# Nanobody mutants against a MoaD/ThiS family protein

The target is a bacterial MoaD/ThiS family protein.

Target sequence: MMARVEVQLPSVFTPIVAGRLAFALEAESLRAAWQALRRERPEVGLHLFDENGELRRHVLCFHNDRNSRWLQGGDAPLRDGDTLLFMQAVSGG

Starting nanobody, numbered sequentially along the chain: QVQLQESGGGLVQAGGSLRLSCAASGNILSIDVNGWYRQAPGKEREFVAAIDSSGSTKYADSVKGRFTISRDNAKNTVYLQMNSLKPEDTAVYYCASADLDYWGQGTQVTVSS

Computed backbone of the complex, before any changes:
């Protein structure tokens, strides 16, 4: 079922989103939320995901307190009130 | 390969404090030590804290207000200041890279009542 979750972006996105670093999103699952971001917010999705829809190497996504990479390619259901926090680690490349 | 080295663990009384350090060594272009995890005996490893390149932080609910993650970019070192420690915080603490591909060997934290 669709859940309403809050997406939180890293501050580096401020100019891209005109300061709106947090916003609501509806999706059934974590991976569906990623696809929704790519579709509905391509200017954000371009920086978070590669051409296959996977997180870029130095991007983190926390579903509540769980690092999404813990799923090792799997998916997770979302519930109303969940948060998806994106963080961007420093990489030289 | 890259080695992550945790230090600063030990035995401490409940209510006490410890500061953990994690340093990266070796030659890797993209290693970015960014998070702390912990594993108590018989339990799954769990997230504790993360810090990103801008200094923004994320904490597990169980440690919010008690633990502070920080980094010294000049030393490529990440720290975890642990205050108001509880016996429930007893675990091996690991630092890890953002992509979870690189982990340290762990440092034991034991909190006695």
């Amino acid at each position: 079922m669709m859940a309403r979750v809050e997406v939180q972006l890293p501050s580096v996105f401020t100019p891209i989103v005109a300061g709106r670093l947090a916003f609501a999103l509806e999706a059934e699952s974590l991976r569906a939320a990623w696809q929704a971001l790519r579709r509905e917010r391509p200017e954000v999705g371009l920086h978070l995901f590669d051409e296959n829809g996977e997180l870029r190497r130095h991007v983190l996504c926390f579903h509540n307190d769980r690092n999404s990479r813990w799923l090792q390619g799997g998916d997770a259901p979302l519930r109303d009130g969940d948060t998806l926090l994106f963080m961007q680690a420093v990489s030289g490349g | 390969q890259v080695q992550l080295q945790e230090s600063g663990g030990g035995l401490v009384q409940a209510g006490g404090s410890l500061r953990l350090s994690c340093a990266a060594s070796g030659n890797i272009l993209s290693i970015d030590v960014n998070g702390w995890y912990r594993q108590a005996p018989g339990k799954e490893r769990e997230f504790v804290a993360a810090i990103d390149s801008s200094g923004s932080t994320k904490y597990a609910d169980s440690v919010k207000g008690r633990f502070t993650i920080s980094r010294d970019n000049a030393k490529n070192t990440v720290y975890l200041q642990m205050n108001s420690l509880k016996p429930e915080d007893t675990a091996v603490y690991y630092c890890a890279s953002a992509d979870l591909d690189y982990w340290g060997q762990g440092t034991q934290v034991t909190v006695s009542s």

All structures and binding outcomes here come from computation, not measurement.

## 1. Positions 34 and 58

Mutating N to V at position 34 and K to N at position 58 yields a binder predicted to grip the target far less firmly than the baseline, initially the starting nanobody. No reliable pose emerges. In the baseline, CDR1 residue N34 rests on target L60. K58, in CDR2, lies against target F62, L85 and M87, hydrogen-bonds to the N64 backbone and forms a salt bridge with D65. Asparagine lacks the reach and charge to do all this.

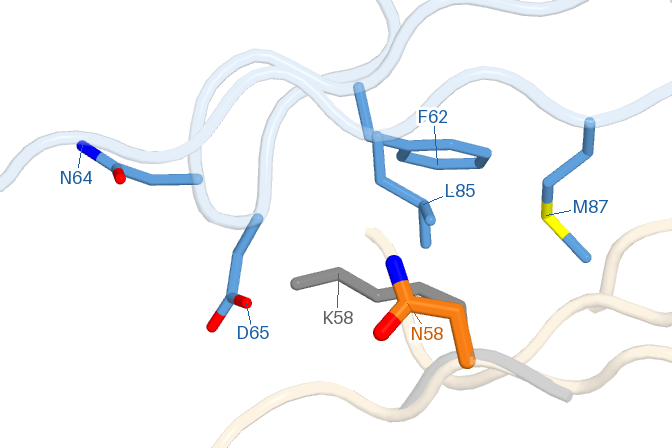
K to N at position 58, overlaid on the baseline pose near target F62, N64, D65, L85 and M87, with the old side chain gray, the new one orange and target residues blue. Only one of the repeated predictions is pictured each time, with dashes for its possible hydrogen bonds; the text follows the consensus of the predictions, so the two can differ.

## 2. Positions 53, 98 and 100

With S to A at position 53, A to L at position 98 and L to P at position 100, predicted affinity falls. Baseline S53 hydrogen-bonds to the target's Q88 backbone, while in CDR3, A98 touches target L60 and L100 touches R69 and W70. Leucine might crowd L60, but the mutant's placement is too uncertain to tell.

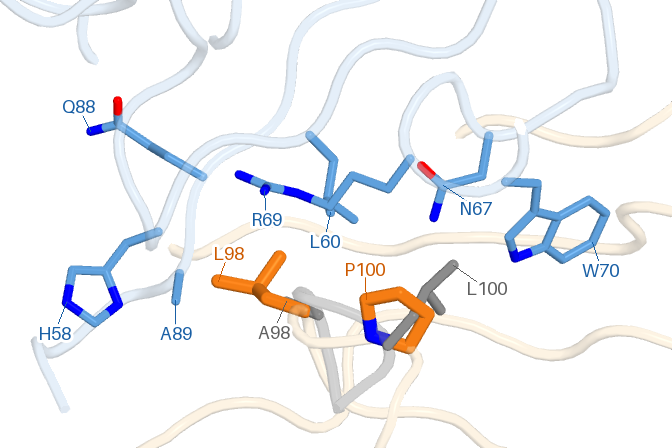
A to L at position 98 and L to P at position 100, near target L60, R69 and W70.

## 3. Positions 50, 52 and 99

Together, A to V at position 50, D to W at position 52 and D to W at position 99 appear to compromise modelled binding severely, leaving no dependable pose. Binder A50 and D52 both lie against target M87, and D99 against R69. Each replacement is bulkier, so crowding is plausible.

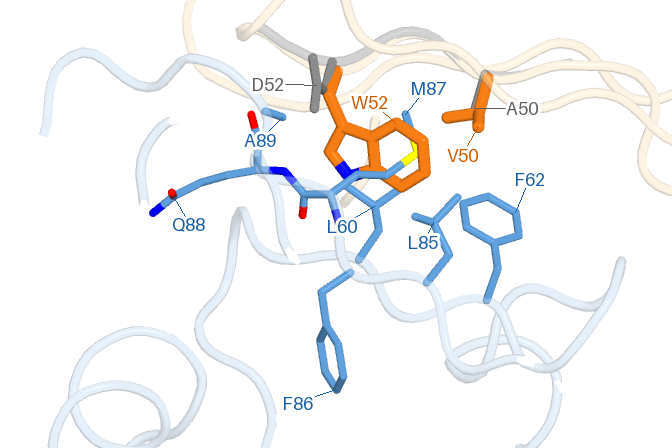
A to V at position 50 and D to W at position 52, overlaid on the baseline pose near target F62 and M87.

## 4. Positions 34 and 52

The model says that N to W at position 34 with D to E at position 52 greatly weakens the interface. It cannot place the mutant with confidence. The original residues sit against target L60 and M87, respectively, where there may be little room for larger side chains.

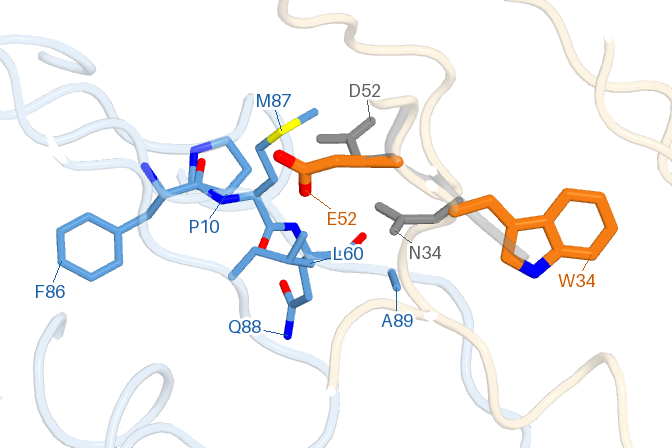
N to W at position 34 and D to E at position 52, overlaid on the baseline pose near target L60 and M87.

## 5. Positions 54 and 99

Against the baseline, the mutant with S to D at position 54 and D to I at position 99 loses heavily on predicted affinity. Its pose is unresolved. Binder S54 only grazes target S11, while D99 lies against R69, a basic residue that may prefer an acidic neighbor to isoleucine.

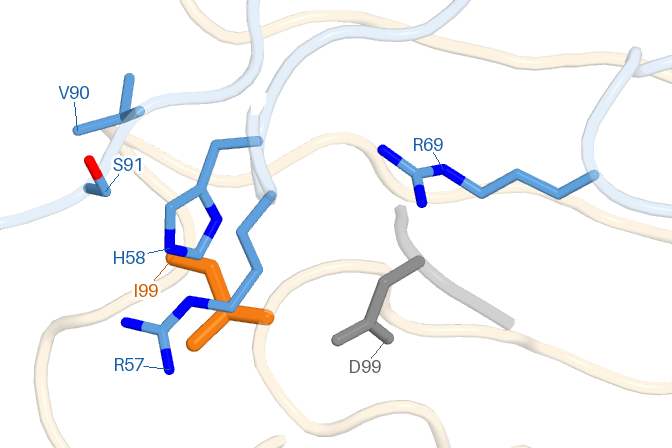
D to I at position 99, overlaid on the baseline pose near target R57, H58 and R69.

## 6. Positions 50 and 57

Mutating A to R at position 50 and T to S at position 57 gives a much weaker predicted grip, with no settled pose. Binder T57 merely brushes target M87, whereas A50 packs against F62 and M87. A long, charged arginine probably fits that hydrophobic surface poorly.

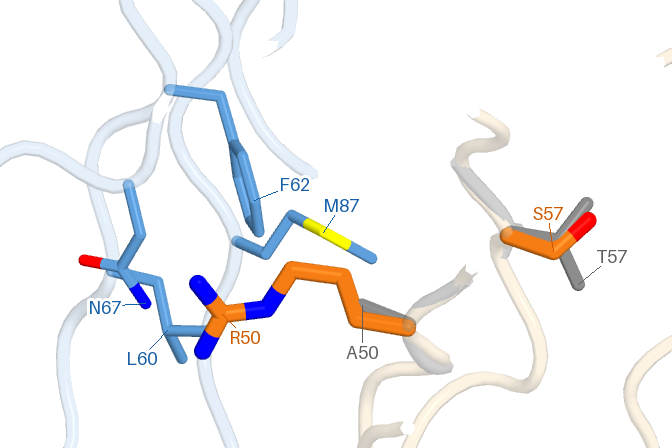
A to R at position 50 and T to S at position 57, overlaid on the baseline pose near target F62 and M87.

## 7. Positions 31 and 33

With I to D at position 31 and V to I at position 33, predicted affinity rises, and this mutant becomes the baseline. Neither original CDR1 residue touches the target consistently, nor does I33, but D31 now packs against target V90. Binder D52 gains contact with target Q88, while D32 loses its packing on A89 and its hydrogen bond to the V90 backbone. CDR1 seems to shift its hold, though this exchange does not clearly explain the gain.

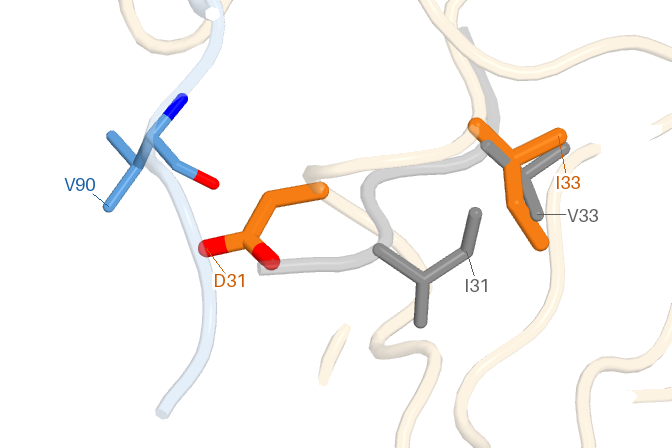
I to D at position 31 and V to I at position 33 near target V90, with the preceding binder overlaid on the mutant's pose.

## 8. Positions 34, 58 and 99

The combination of N to L at position 34, K to I at position 58 and D to Y at position 99 appears to damage modelled binding badly. No trustworthy pose results. In this baseline, N34 touches target L60 and A89, and K58 and D99 form salt bridges with target D65 and R57, respectively. Uncharged replacements can make neither bridge.

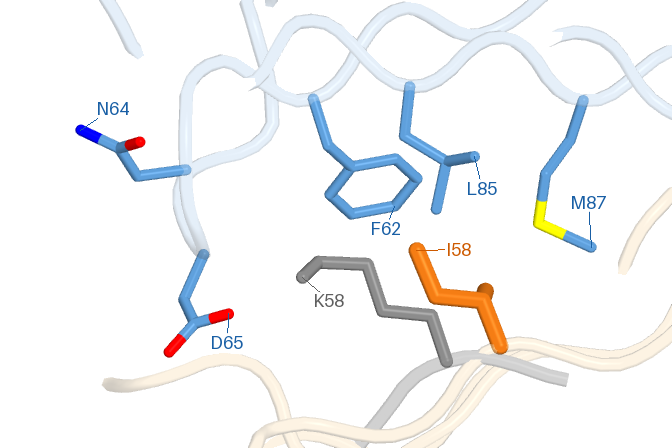
K to I at position 58, near target F62, N64, D65 and L85.

## 9. Positions 58 and 99

According to the model, K to G at position 58 with D to Y at position 99 sharply weakens the interface, and the pose is again uncertain. A large loss thus needs no mutation at position 34. The same salt bridges are forfeited, and glycine also gives up lysine's packing against target F62 and L85.

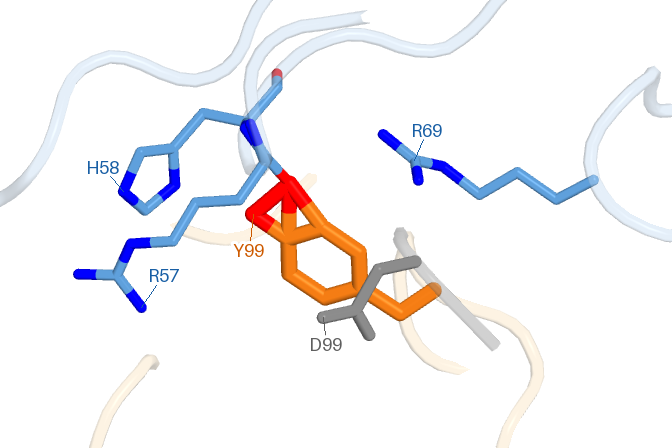
D to Y at position 99, near target R57, H58 and R69.

## 10. Positions 32, 53 and 59

The mutant with D to S at position 32, S to A at position 53 and Y to H at position 59 beats the baseline on predicted affinity and replaces it. Binder residues 32 and 59 make only glancing contacts before and after. A53 still packs on target A89 and V90, without serine's hydrogen bonds to Q88, and D52 also loses contact with Q88. However, binder I33 now settles against target L60, M87 and Q88. This largely hydrophobic packing may underlie the gain, though no single mutation can be credited.

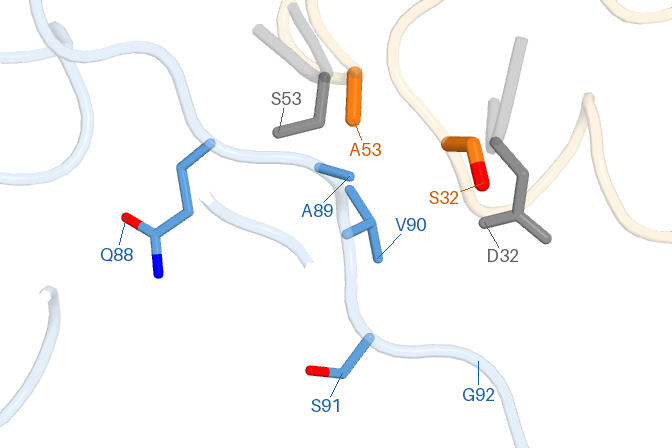
D to S at position 32 and S to A at position 53, near target Q88, A89 and V90.

## 11. Positions 56, 98 and 100

Mutating S to D at position 56, A to N at position 98 and L to P at position 100 yields a binder predicted to grip more firmly, and all three are carried forward. Where S56 skims target S11 and M87, D56 packs against S11 and hydrogen-bonds to its side chain and backbone, plausibly anchoring CDR2. N98 keeps the contact with target L60. The gain comes despite P100 leaving target W70 and D99 losing its salt bridge to R57.

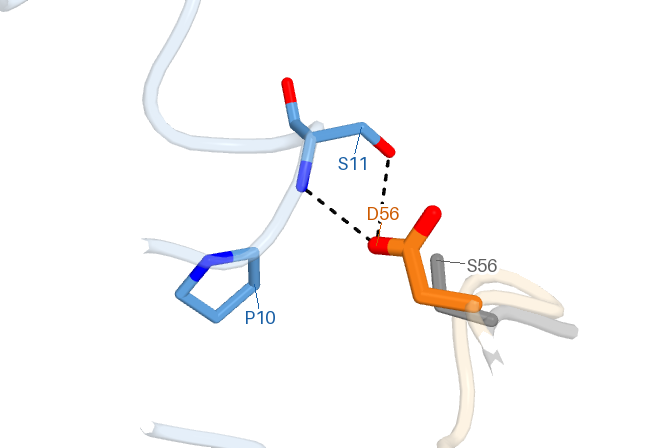
S to D at position 56, near target P10 and S11.

## 12. Positions 98 and 99

With N to P at position 98 and D to V at position 99, predicted affinity drops. P98 still touches target L60, but residue 99 trades target R57 for L60 while keeping H58. Losing the acid beside R57, or constraining CDR3 with proline, may outweigh the new hydrophobic contact.

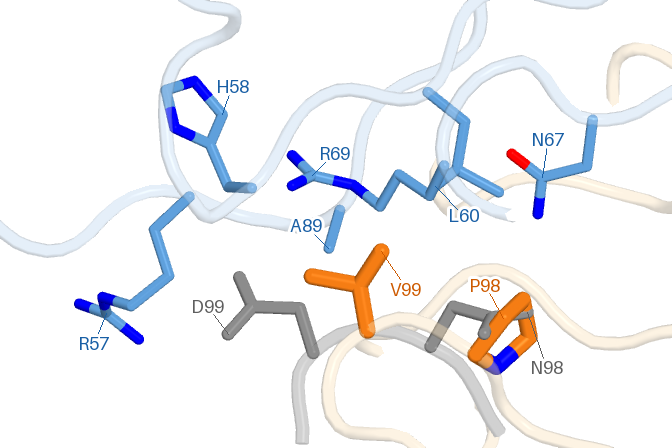
N to P at position 98 and D to V at position 99, near target R57, H58 and L60.

## 13. Positions 50, 56 and 58

Combining A to I at position 50, D to Q at position 56 and K to L at position 58 appears to impair modelled binding severely. The mutant has no convincing pose. Isoleucine adds bulk beside target M87, glutamine may be too long for the hydrogen bonds to target S11, and leucine cannot pair with target D65.

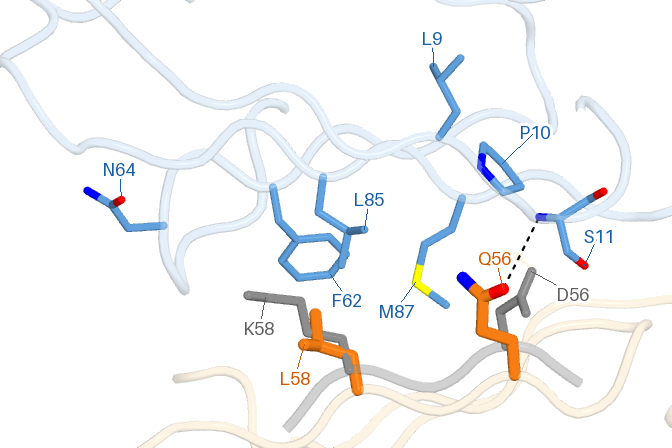
D to Q at position 56 and K to L at position 58, near target S11, F62, N64 and L85.

## 14. Positions 31, 52 and 99

The model finds that D to N at position 31, D to Y at position 52 and D to Y at position 99 greatly weaken the interface, leaving the pose in doubt. Binder D31 bonds to target V90 backbone to backbone, which asparagine could also do. The bulky tyrosines, beside target M87 and beside R57 and H58, are likelier causes.

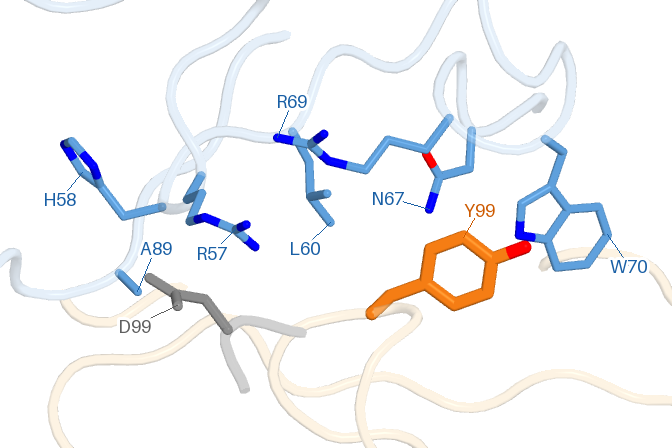
D to Y at position 99, overlaid on the baseline pose near target R57 and H58.

## 15. Positions 33, 54 and 99

The mutant with I to Q at position 33, S to N at position 54 and D to K at position 99 falls far behind the baseline on predicted affinity. It cannot be placed reliably. Binder S54 is peripheral, but glutamine brings a polar group to the hydrophobic contact with target L60, M87 and A89, and lysine may be repelled by target R57.

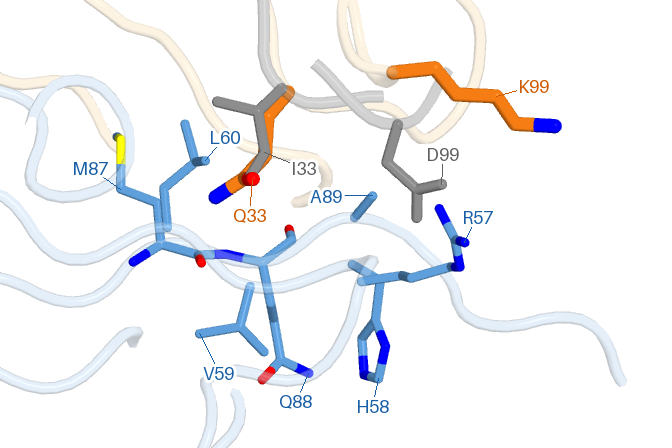
I to Q at position 33 and D to K at position 99, overlaid on the baseline pose near target R57, L60 and M87.

## 16. Positions 56 and 99

Mutating D to Q at position 56 and D to K at position 99 gives a far weaker predicted grip. Q56 hydrogen-bonds to the target's F86 backbone instead of S11, which binder S54 picks up. K99 leaves target R57 and H58 for A89, consistent with charge repulsion. The substitute contacts apparently do not compensate.

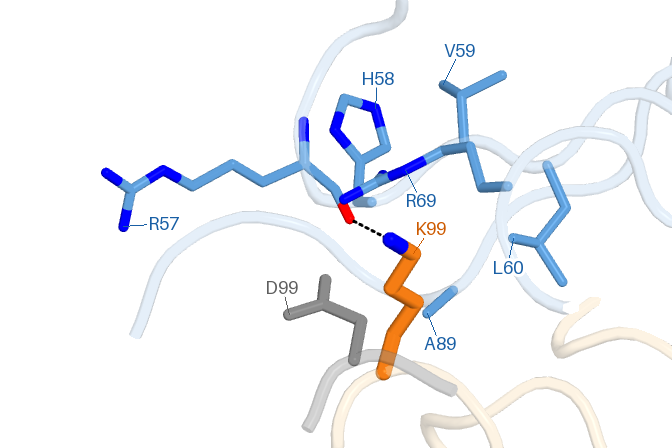
D to K at position 99, near target R57, H58 and A89.

## 17. Positions 52, 57 and 99

With D to K at position 52, T to A at position 57 and D to Y at position 99, predicted affinity falls steeply and no clear pose remains. Binder T57 has little contact to lose. Reversing the charge beside target M87, or removing the acid beside target R57, may matter more.

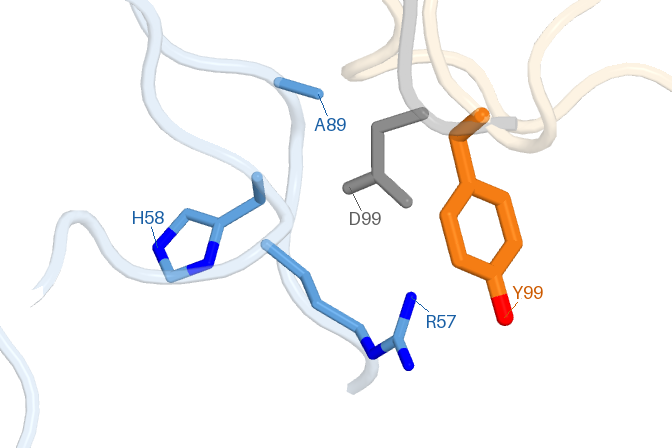
D to Y at position 99, overlaid on the baseline pose near target R57 and H58.

## 18. Positions 51, 54 and 99

Together, I to P at position 51, S to T at position 54 and D to Q at position 99 appear very harmful to modelled binding, and the pose is undetermined. Binder I51 and S54 scarcely reach the target, but proline could distort the start of CDR2. Glutamine removes the negative charge beside target R57.

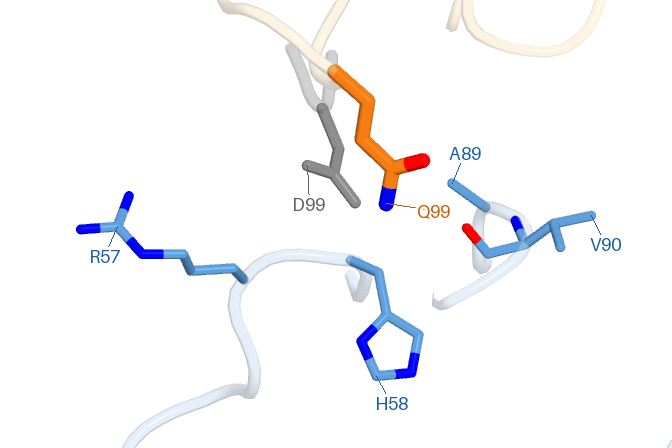
D to Q at position 99, overlaid on the baseline pose near target R57 and H58.

## 19. Positions 33, 52 and 56

The model indicates that I to H at position 33, D to T at position 52 and D to F at position 56 weaken the interface drastically, with no credible pose. Histidine and threonine reshape the contacts around target M87, and phenylalanine's side chain cannot hydrogen-bond to target S11 as aspartate does.

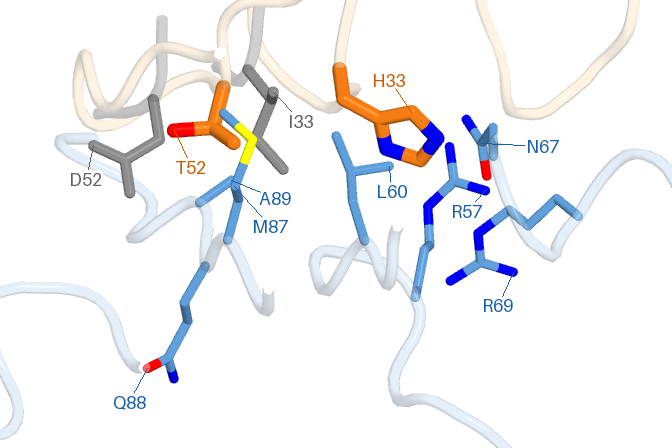
I to H at position 33 and D to T at position 52, near target L60, M87 and A89.

## Final design

The best design is mutant 11, which accumulates the mutations of mutants 7, 10 and 11. It has a confidently modelled interface and is predicted to bind far better than the starting nanobody.

Final sequence: QVQLQESGGGLVQAGGSLRLSCAASGNILSDSINGWYRQAPGKEREFVAAIDASGDTKHADSVKGRFTISRDNAKNTVYLQMNSLKPEDTAVYYCASNDPDYWGQGTQVTVSS

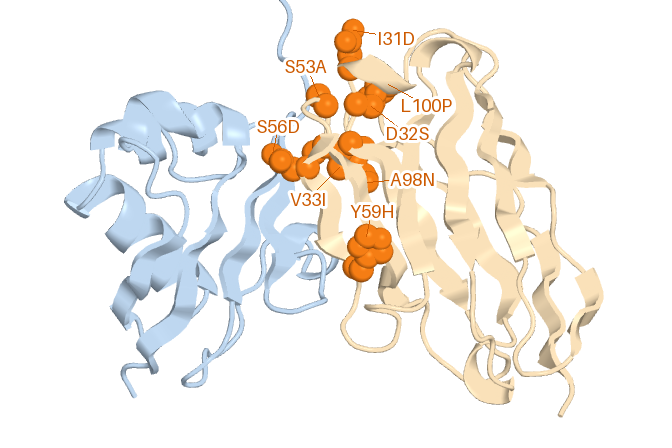
The whole final complex, with the target pale blue, the binder pale orange and side chains that differ from the start as orange spheres.

## What the target wants

The predictions favor compact packing on the target's exposed strands: binder I33 against L60, M87 and A89, with A50 and D52 against M87. The backbones of binder D31 and A53 hydrogen-bond to target V90 and Q88. Framework residues F47, Y37 and W103, never mutated, cover target F62 and W70.

Around this core, the predictions favor a long, basic side chain at binder position 58 for target N64 and D65, a short hydrogen-bond acceptor at 56 for target S11, and aspartate at 99 near target R57 and H58.

They disfavor added bulk at binder positions 50 and 52, polar replacements for I33, and hydrophobic replacements for N34. Every mutant that replaces K58 or D99 is also predicted to bind worse. Since no mutation is tested alone, these preferences are inferences from combinations.